# Changing a nanobody against a YdeI/OmpD-associated protein

The target is a YdeI/OmpD-associated family protein from Rhodobacterales.

Target sequence: MTDWVTFDGQIEPLVWGDKTYTILRLPREVEEALLAQGARRVEGEFGDHPVNLAITRAPPVDGAFLYAGRSLMDRTGLEPGEIFEVRLRPAPSDAVETPDDLEVALAAAGLSGKWEAMTAGRRRGMIYKVDSAKSETTRLRRIAALVTEVAGT

Starting nanobody, numbered sequentially along the chain: QVQLQESGGGLVQAGGSLRLSCAASGGTSSIDRMGWFRQAPGKEREFVAASRVDVGNPYYADSVRGRFTISRDNAKNTVYLEMNSLKPEDTAVYYCAAAPAVGTIINRPESYEFWGQGTQVTVSS

Predicted complex (target, then binder):
Amino acid sequence: MTDWVTFDGQIEPLVWGDKTYTILRLPREVEEALLAQGARRVEGEFGDHPVNLAITRAPPVDGAFLYAGRSLMDRTGLEPGEIFEVRLRPAPSDAVETPDDLEVALAAAGLSGKWEAMTAGRRRGMIYKVDSAKSETTRLRRIAALVTEVAGT
Amino acid sequence: QVQLQESGGGLVQAGGSLRLSCAASGGTSSIDRMGWFRQAPGKEREFVAASRVDVGNPYYADSVRGRFTISRDNAKNTVYLEMNSLKPEDTAVYYCAAAPAVGTIINRPESYEFWGQGTQVTVSS
């Protein structure tokens, strides 16, 4: 079982040589928690946007970081200097463990086939939104939203 | 409805310290984050510090990092801002703010749904 690691982060420039990259630095405690779970790659969210990124090190950076390049920023709408919640876990195997209550809801809506046809990364991102709920009321609302989104695919 | 009440503002000499408090009441179980903003005359409201309710992870504006500490007493649903080594440029009305869950940009006032009335902090040179 992998545990989620949650922290506040931002995308920031990294000047290295004649190029500028955009990165998200992992705080030391976050890096240690992810490495204790054997992570080389992580999945989760920047804000409410799904990500799947490699844990990276480079000489000019003290500690680990994630690249957050132009493609990621365009897809998420996040900009450097904005501070947002980051939730990460080790990127698991191709198998996706769907929570029982979500699986029941999908089956009741006739959507089990559409669900299984989605990519593993997409399914993990949607499961994360359900599992990150801080109350049962919020969890049920996110399950309903997830079912609606799957129906539209 | 969540209500926020600040206290602890006042007049202090440069180099001094103050501790602000913000007590939360009402449906506080829905709050994920509490923080502090400030507004000086003629300037826009700016981010000072914020912390998650459940895990604490504080975040500070660069202008206050190392001088201010945000902390929380969960039993009292109260967040504190301990301000040390105060400078005249810290003079402002300080506002407590709270946000419910999900996807918020921490350093923008628009991300916070609930606000206190503000408390004046004046730092004399």
């Amino acid at each position: 079982m992998t545990d989620w690691v949650t922290f506040d982060g931002q995308i920031e420039p990294l000047v290295w040589g004649d190029k500028t990259y955009t990165i998200l630095r992992l705080p030391r405690e976050v890096e240690e928690a992810l490495l204790a779970q054997g992570a080389r790659r992580v999945e989760g969210e920047f804000g409410d946007h799904p990500v799947n990124l490699a844990i990276t090190r480079a000489p000019p950076v003290d500690g680990a970081f994630l690249y957050a390049g132009r493609s990621l920023m365009d897809r998420t709408g996040l900009e450097p200097g904005e501070i947002f919640e980051v939730r990460l876990r080790p990127a698991p195997s191709d198998a996706v463990e769907t929570p029982d209550d979500l699986e029941v809801a999908l089956a009741a809506a006739g959507l089990s086939g559409k669900w299984e046809a989605m990519t593993a990364g997409r399914r993990r991102g949607m499961i994360y939104k359900v599992d990150s709920a801080k109350s049962e009321t919020t969890r049920l609302r996110r399950i309903a939203a997830l079912v609606t989104e799957v129906a539209g695919t | 409805q969540v209500q926020l009440q600040e206290s602890g503002g006042g007049l202090v000499q440069a180099g001094g310290s103050l501790r602000l408090s913000c007590a939360a009441s009402g449906g506080t179980s829905s709050i994920d984050r509490m923080g502090w903003f400030r507004q000086a005359p003629g300037k826009e409201r700016e981010f000072v510090a914020a912390s998650r309710v459940d895990v604490g992870n504080p975040y500070y504006a660069d202008s206050v990092r190392g001088r201010f500490t945000i902390s929380r007493d969960n039993a009292k649903n109260t967040v504190y801002l301990e301000m040390n080594s105060l400078k005249p440029e810290d003079t402002a009305v300080y506002y407590c703010a709270a946000a419910p869950a999900v996807g918020t940009i921490i350093n923008r006032p628009e991300s916070y749904e609930f606000w206190g009335q503000g408390t004046q902090v004046t730092v004399s040179s």

All structures and binding effects here are predicted by computation rather than measured in a laboratory.

## G103L, I105Y and I106E

These changes fall in the binder's CDR3. G103 has no steady contact, I105 rests against target E82, and I106 lies against target D8, I83 and F84, pairing backbones with I83.

Predicted affinity for this mutant goes down, and it cannot be placed reliably on the target. A glutamate beside target D8 could be repelled, though the other changes may contribute.

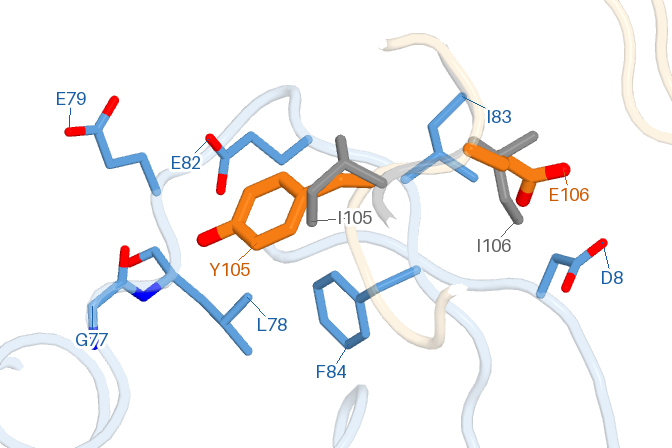
I106E and I105Y overlaid on the earlier pose near target D8, E82, I83 and F84, with old side chains gray, new ones orange and target residues blue. These views use one predicted model apiece and draw its polar contacts as dashes; only those that persist from model to model count as bonds in the text.

## D32Y, R33I and R52G

In CDR1, D32 has no steady partner, while R33 forms a salt bridge with target D8. R52 in CDR2 bridges to target D8 and E85 and leans on T6 and F7.

Introducing these changes lowers the binder's predicted affinity and leaves its pose uncertain. Stripping positive charge from beside an acidic patch is a likely cause.

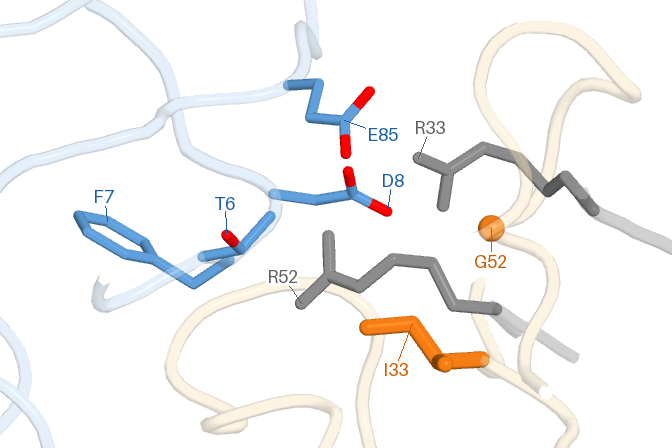
R52G and R33I beside target T6, F7, D8 and E85.

## G103N and I106M

Binder G103 is not steadily engaged, whereas I106 sits against target D8, I83 and F84.

The mutant's modelled grip is looser than before, with no dependable pose. Methionine is hydrophobic but unbranched and may fit less well than isoleucine, or the loop may need glycine's flexibility at 103.

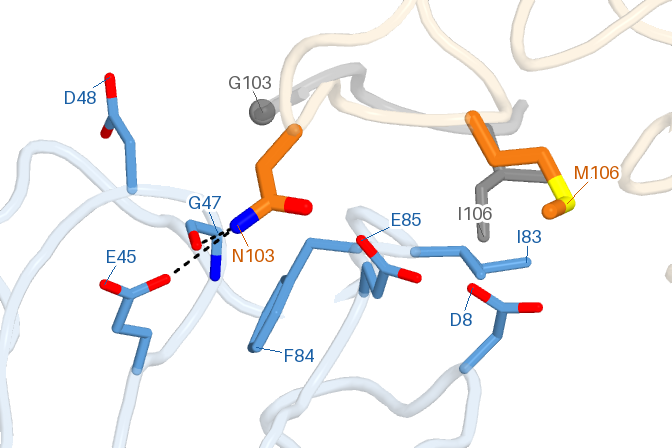
I106M and G103N near target D8, D48, I83, F84 and E85.

## D54E, I105L and R108K

D54 in CDR2 has no lasting contact. I105 and R108 in CDR3 both touch target E82, the arginine through a salt bridge.

Against the running best, predicted binding favors the running best. The mutant's placement is unresolved. Each change preserves charge or hydrophobicity, so side-chain shape may matter somewhere among them.

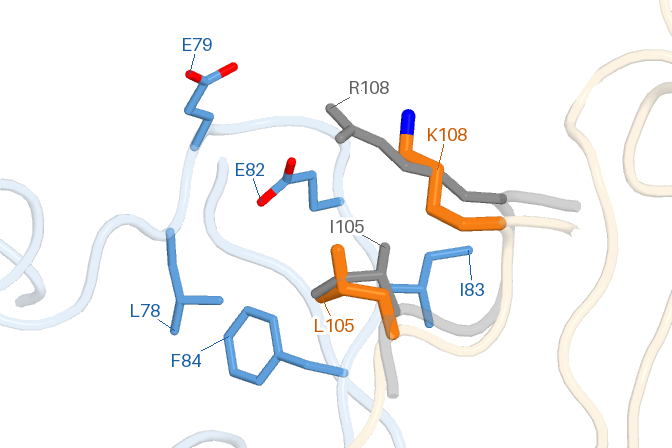
I105L and R108K near target L78, E79 and E82.

## R108E

This change reverses the charge of the binder residue that forms a salt bridge with target E82.

According to the prediction, R108E makes the binder worse at holding the target. No trustworthy pose emerges. The loss belongs to this position alone, probably because attraction to E82 becomes repulsion.

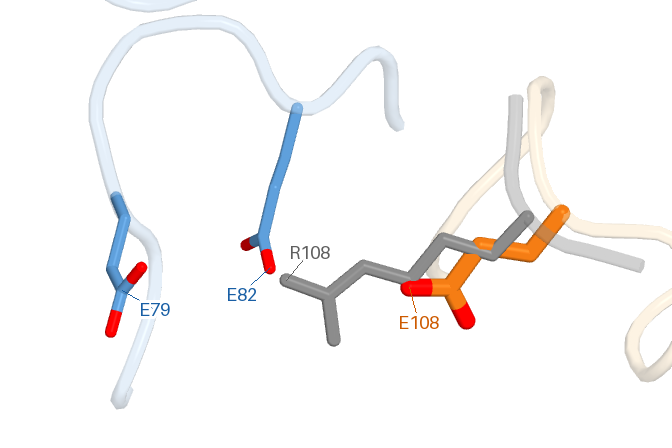
R108E beside target E79 and E82.

## R33A

Alanine trims away the CDR1 side chain that pairs with target D8.

The computed affinity of R33A comes out behind the running best, and its position on the target is unclear. No opposing charge is introduced, which suggests that the arginine's salt bridge itself helps anchor the binder.

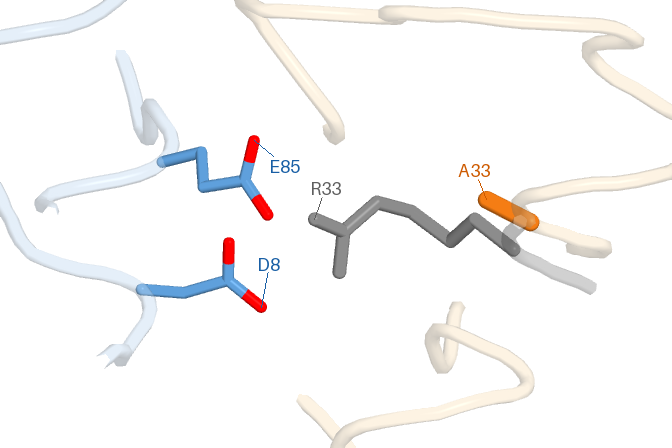
R33A beside target D8 and E85.

## Y59L

Y59 in CDR2 lies against target D8 and I83 and hydrogen bonds to Q10.

Predicted affinity for Y59L goes up, making it the running best. Leucine keeps only the I83 contact, and binder R52 loses its salt bridge to target D8. A compact hydrophobic side chain may suit I83, but the contacts do not explain the gain.

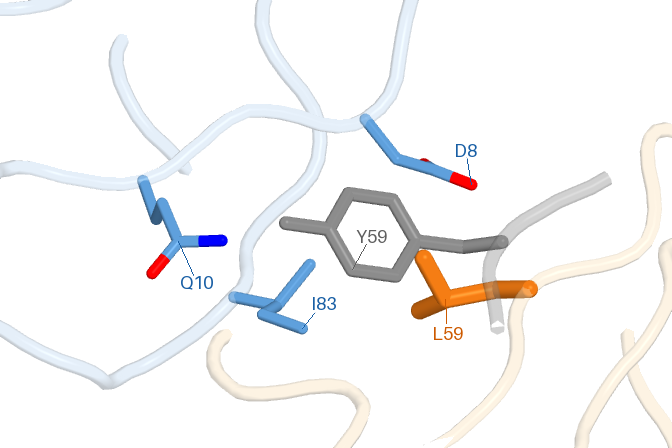
Y59L near target D8, Q10 and I83.

## L59Y, T104I and I106V

Binder L59 touches target I83, T104 grazes I83 and F84, and I106 combines side-chain packing with a backbone bond to I83.

Introducing these changes lowers predicted affinity, and the pose becomes unreliable. Restoring tyrosine undoes a favorable change, while valine may leave space unfilled at 106. The effect of T104I cannot be separated out.

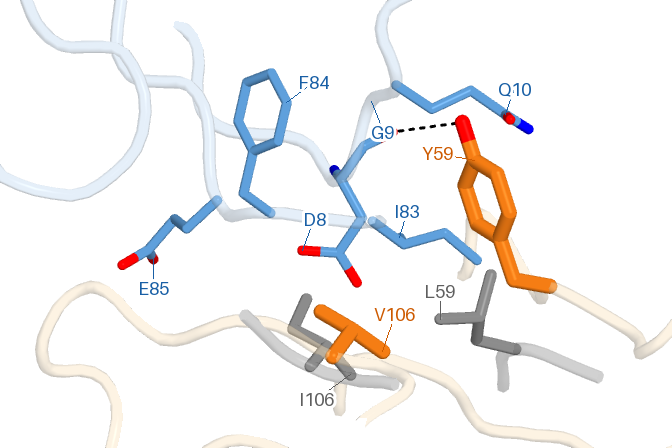
I106V and L59Y near target D8, Q10, I83 and F84.

## T104V, N107T and R108S

In CDR3, T104 brushes target I83 and F84. N107 touches target E82 and I83 and hydrogen bonds to the backbone of G81 and I83, while R108 pairs with E82.

The mutant's predicted grip is far looser than before, with no settled pose. Serine cannot form the salt bridge, and threonine may be too short to replace asparagine's hydrogen bonds.

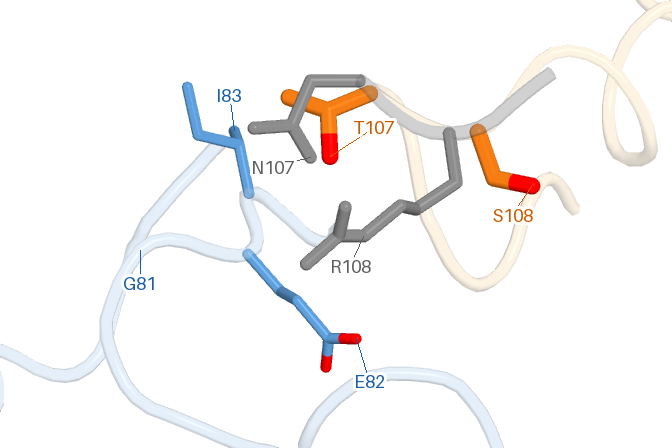
N107T and R108S beside target G81, E82 and I83.

## R33Y, N57Y and R108Y

Binder R33 and R108 form salt bridges with target D8 and E82, respectively. N57 in CDR2 only skims D8.

In predicted binding, the advantage goes to the running best by a wide margin. The mutant has no convincing placement. Tyrosine supplies bulk without positive charge, so the lost salt bridges are a plausible cause.

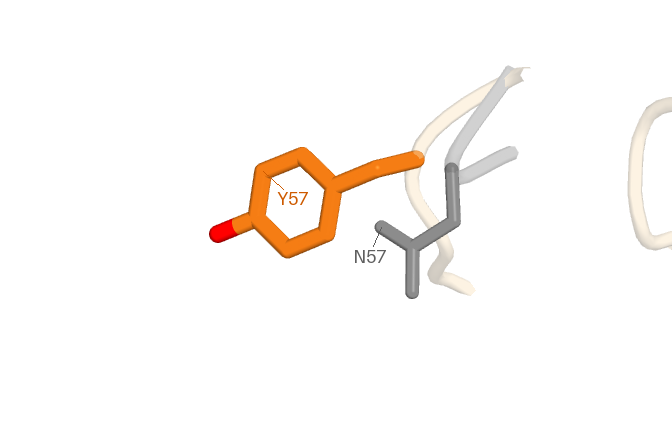
N57Y overlaid on the earlier pose, with no target residue near enough to draw.

## G56D and T104I

G56 in CDR2 has no steady contact, and T104 in CDR3 lightly touches target I83 and F84.

According to the prediction, this pair makes the binder better at holding the target, and it becomes the running best. D56 remains unengaged, while I104 additionally grazes target E85. Isoleucine favors an extended backbone and might help the loop lie along the target's strand, but neither change is isolated.

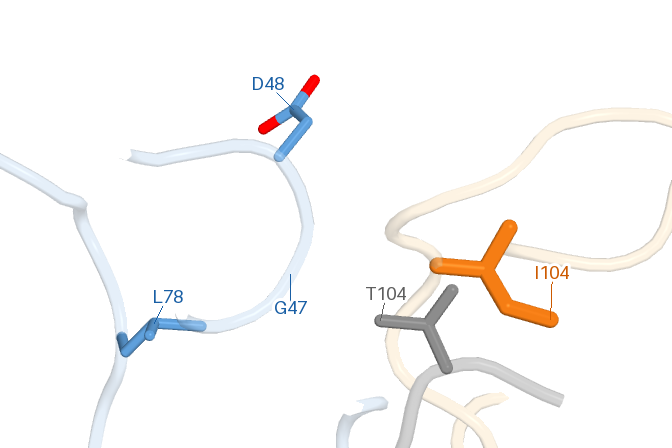
T104I near target G47, D48 and L78.

## N57S

Binder N57 now makes glancing contact with target F7 and D8.

The predicted affinity of N57S comes out about even, so the running best stays. Serine still brushes D8. Such a peripheral position can apparently take either small polar residue.

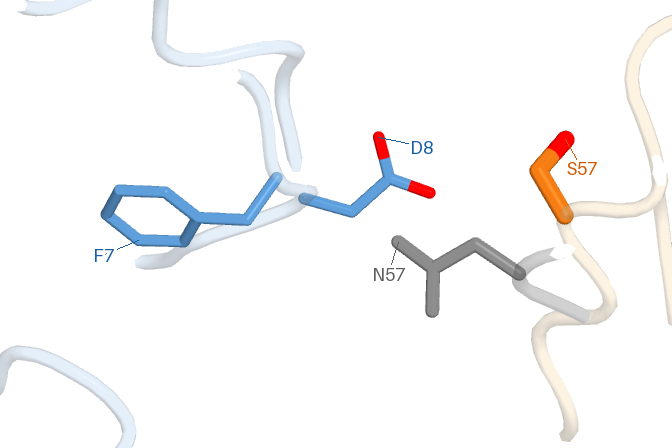
N57S beside target F7 and D8.

## D32N, P100A and I105V

Neither D32 in CDR1 nor P100 in CDR3 steadily touches the target. I105 rests against target E82.

Predicted affinity goes up sharply, and this mutant becomes the running best. V105 keeps the E82 contact, while N32 and A100 make no steady contact. Elsewhere, binder R33 takes over the salt bridge to target E85 from R52, and G103 gains a backbone hydrogen bond with target D48.

Removing a negative charge beside R33 may suit the acidic surface, and replacing proline may let CDR3 settle differently. No single change can be credited.

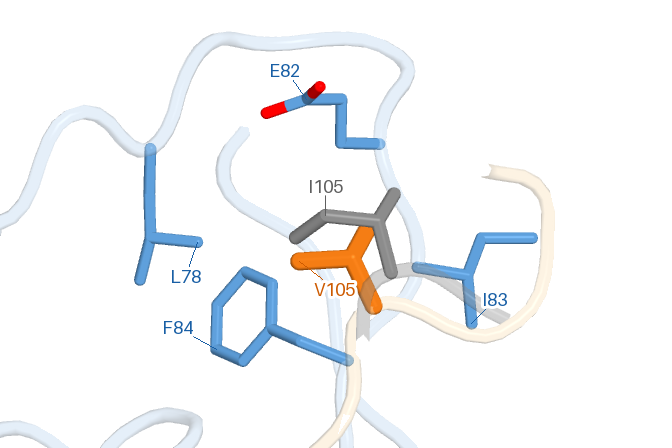
I105V near target L78, E82, I83 and F84.

## L59I

Binder L59 rests against target I83, and this change moves its branch closer to the backbone.

Introducing L59I leaves predicted affinity about the same, and it is not carried forward. Isoleucine also meets I83, though binder R33 loses its packing against target E85. Either aliphatic shape seems adequate here.

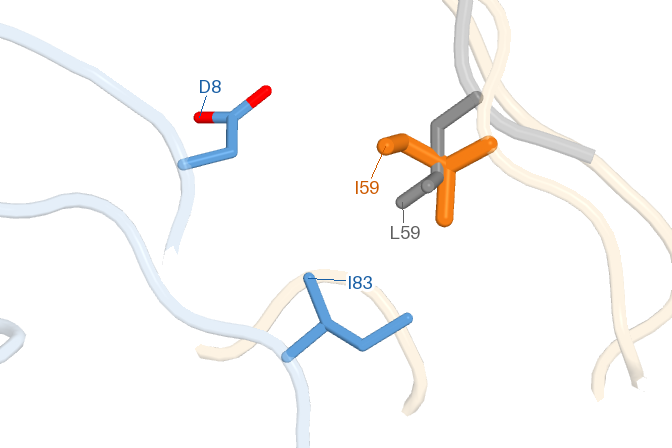
L59I beside target D8 and I83.

## N57S, L59I and A101R

In the running best, N57 hydrogen bonds to target D8, L59 touches target I83, and A101 in CDR3 has no steady partner.

The mutant's predicted grip is tighter than before, so it becomes the running best. S57 only grazes D8, I59 keeps I83, and R101 finds no lasting contact. N57S and L59I were each neutral earlier, hinting that R101 helps through longer-range attraction to the acidic surface. It is never tried alone, however, so the combination could be responsible.

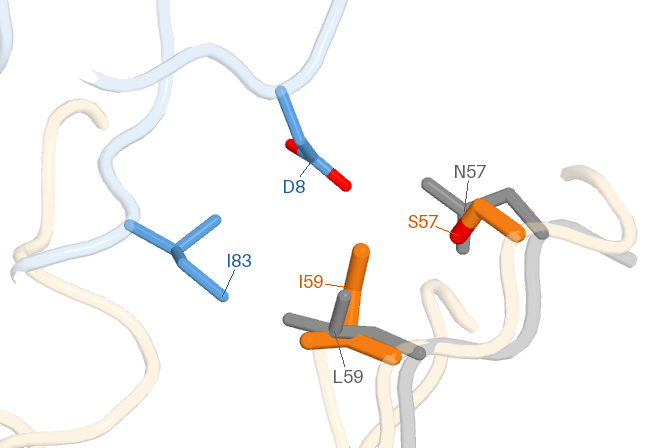
L59I and N57S near target D8 and I83.

## V102P, G103N and R108K

In CDR3, V102 brushes target E85, and G103 uses its backbone to hydrogen bond with target D48 and E85. R108 pairs with target E82 and bonds to the backbone of G77.

Predicted binding strongly favors the running best. P102 has no steady contact, and N103 lies against target G47 and D48 without glycine's hydrogen bonds. K108 keeps the E82 salt bridge but not the G77 bond.

Binder I104 loses its backbone bond and packing with target E85, whose salt bridge shifts from R33 to R52. Binder I59 gains contact with target D8. Proline and asparagine may distort the loop, though lysine could share responsibility.

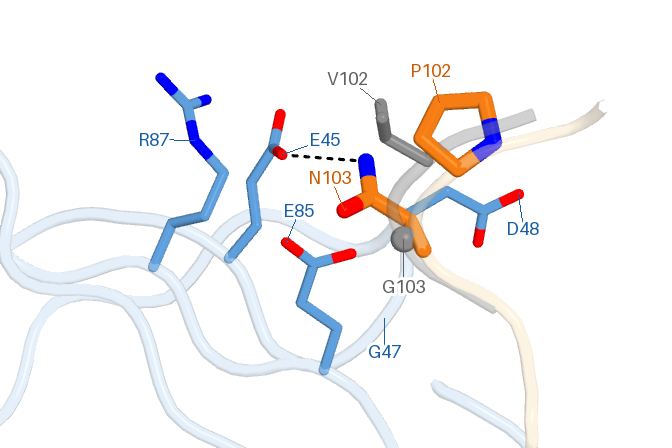
G103N and V102P near target G47, D48 and E85.

## I59Y, V105I and I106V

Binder I59 touches target I83, and V105 touches target E82. I106 lies against target D8, I83, F84 and E85 and pairs backbones with I83.

According to the prediction, these changes make the binder much worse at holding the target. Y59 regains target D8 and Q10, and I105 still meets E82. V106 keeps its backbone bond but no longer reaches D8 or E85.

Binder G103 and R108 also lose their bonds to target D48 and G77, and I104 stops packing against E85. A shorter side chain at 106 may unseat the loop, although tyrosine at 59 is already known to be less favored.

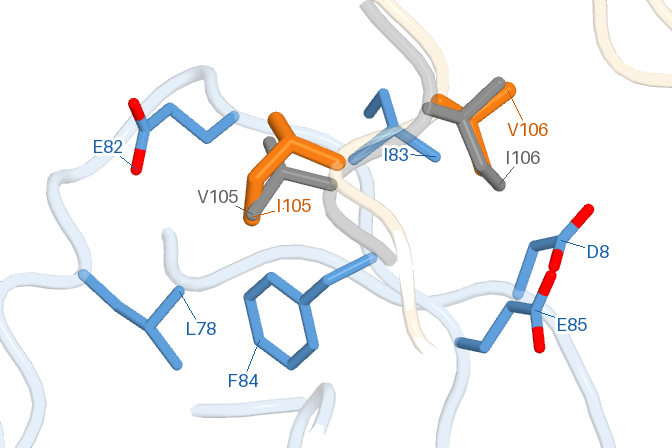
I106V and V105I near target D8, E82, I83, F84 and E85.

## What this target wants from a binder

The best design carries D32N, G56D, N57S, Y59I, P100A, A101R, T104I and I105V. It is predicted to bind far better than the start, with a confidently modelled interface.

Final sequence: QVQLQESGGGLVQAGGSLRLSCAASGGTSSINRMGWFRQAPGKEREFVAASRVDVDSPIYADSVRGRFTISRDNAKNTVYLEMNSLKPEDTAVYYCAAAARVGIVINRPESYEFWGQGTQVTVSS

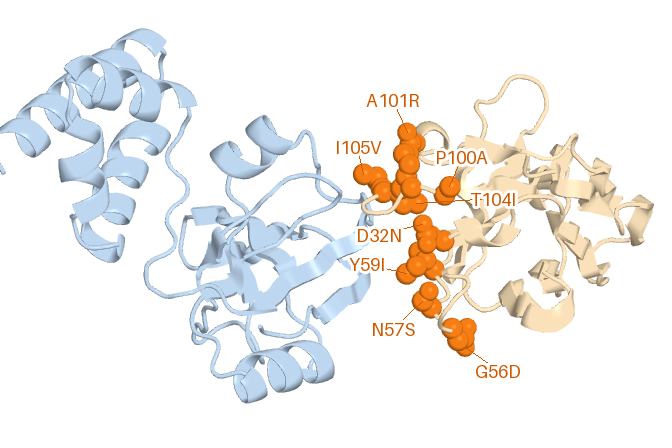
The final complex, with the target pale blue, the binder pale orange and side chains that differ from the start as orange spheres.

The predictions favor a CDR3 that lies along the target and bonds to its backbone. Binder G103 pairs with target D48, I104 with E85 and I106 with I83, while N107 bonds to G81 and I83. Branched hydrophobic residues at 104 to 106 supply packing. Every mutant replacing G103, I106 or N107 fares worse, though always with other changes present.

They also favor arginines facing the target's acids: binder R33 for D8 and E85, and R108 for E82. Single changes support both positions. Binder R52 adds a hydrogen bond to target T6. At binder position 59, leucine or isoleucine suits target I83, and position 57 accepts asparagine or serine.

The predictions argue against removing those anchoring charges, placing an acid at 108, restoring tyrosine at 59 or disturbing the CDR3 backbone bonds. Positions without steady contacts, such as 32, 56, 100 and 101, remain worth exploring, since each changes in a mutant with better predicted binding.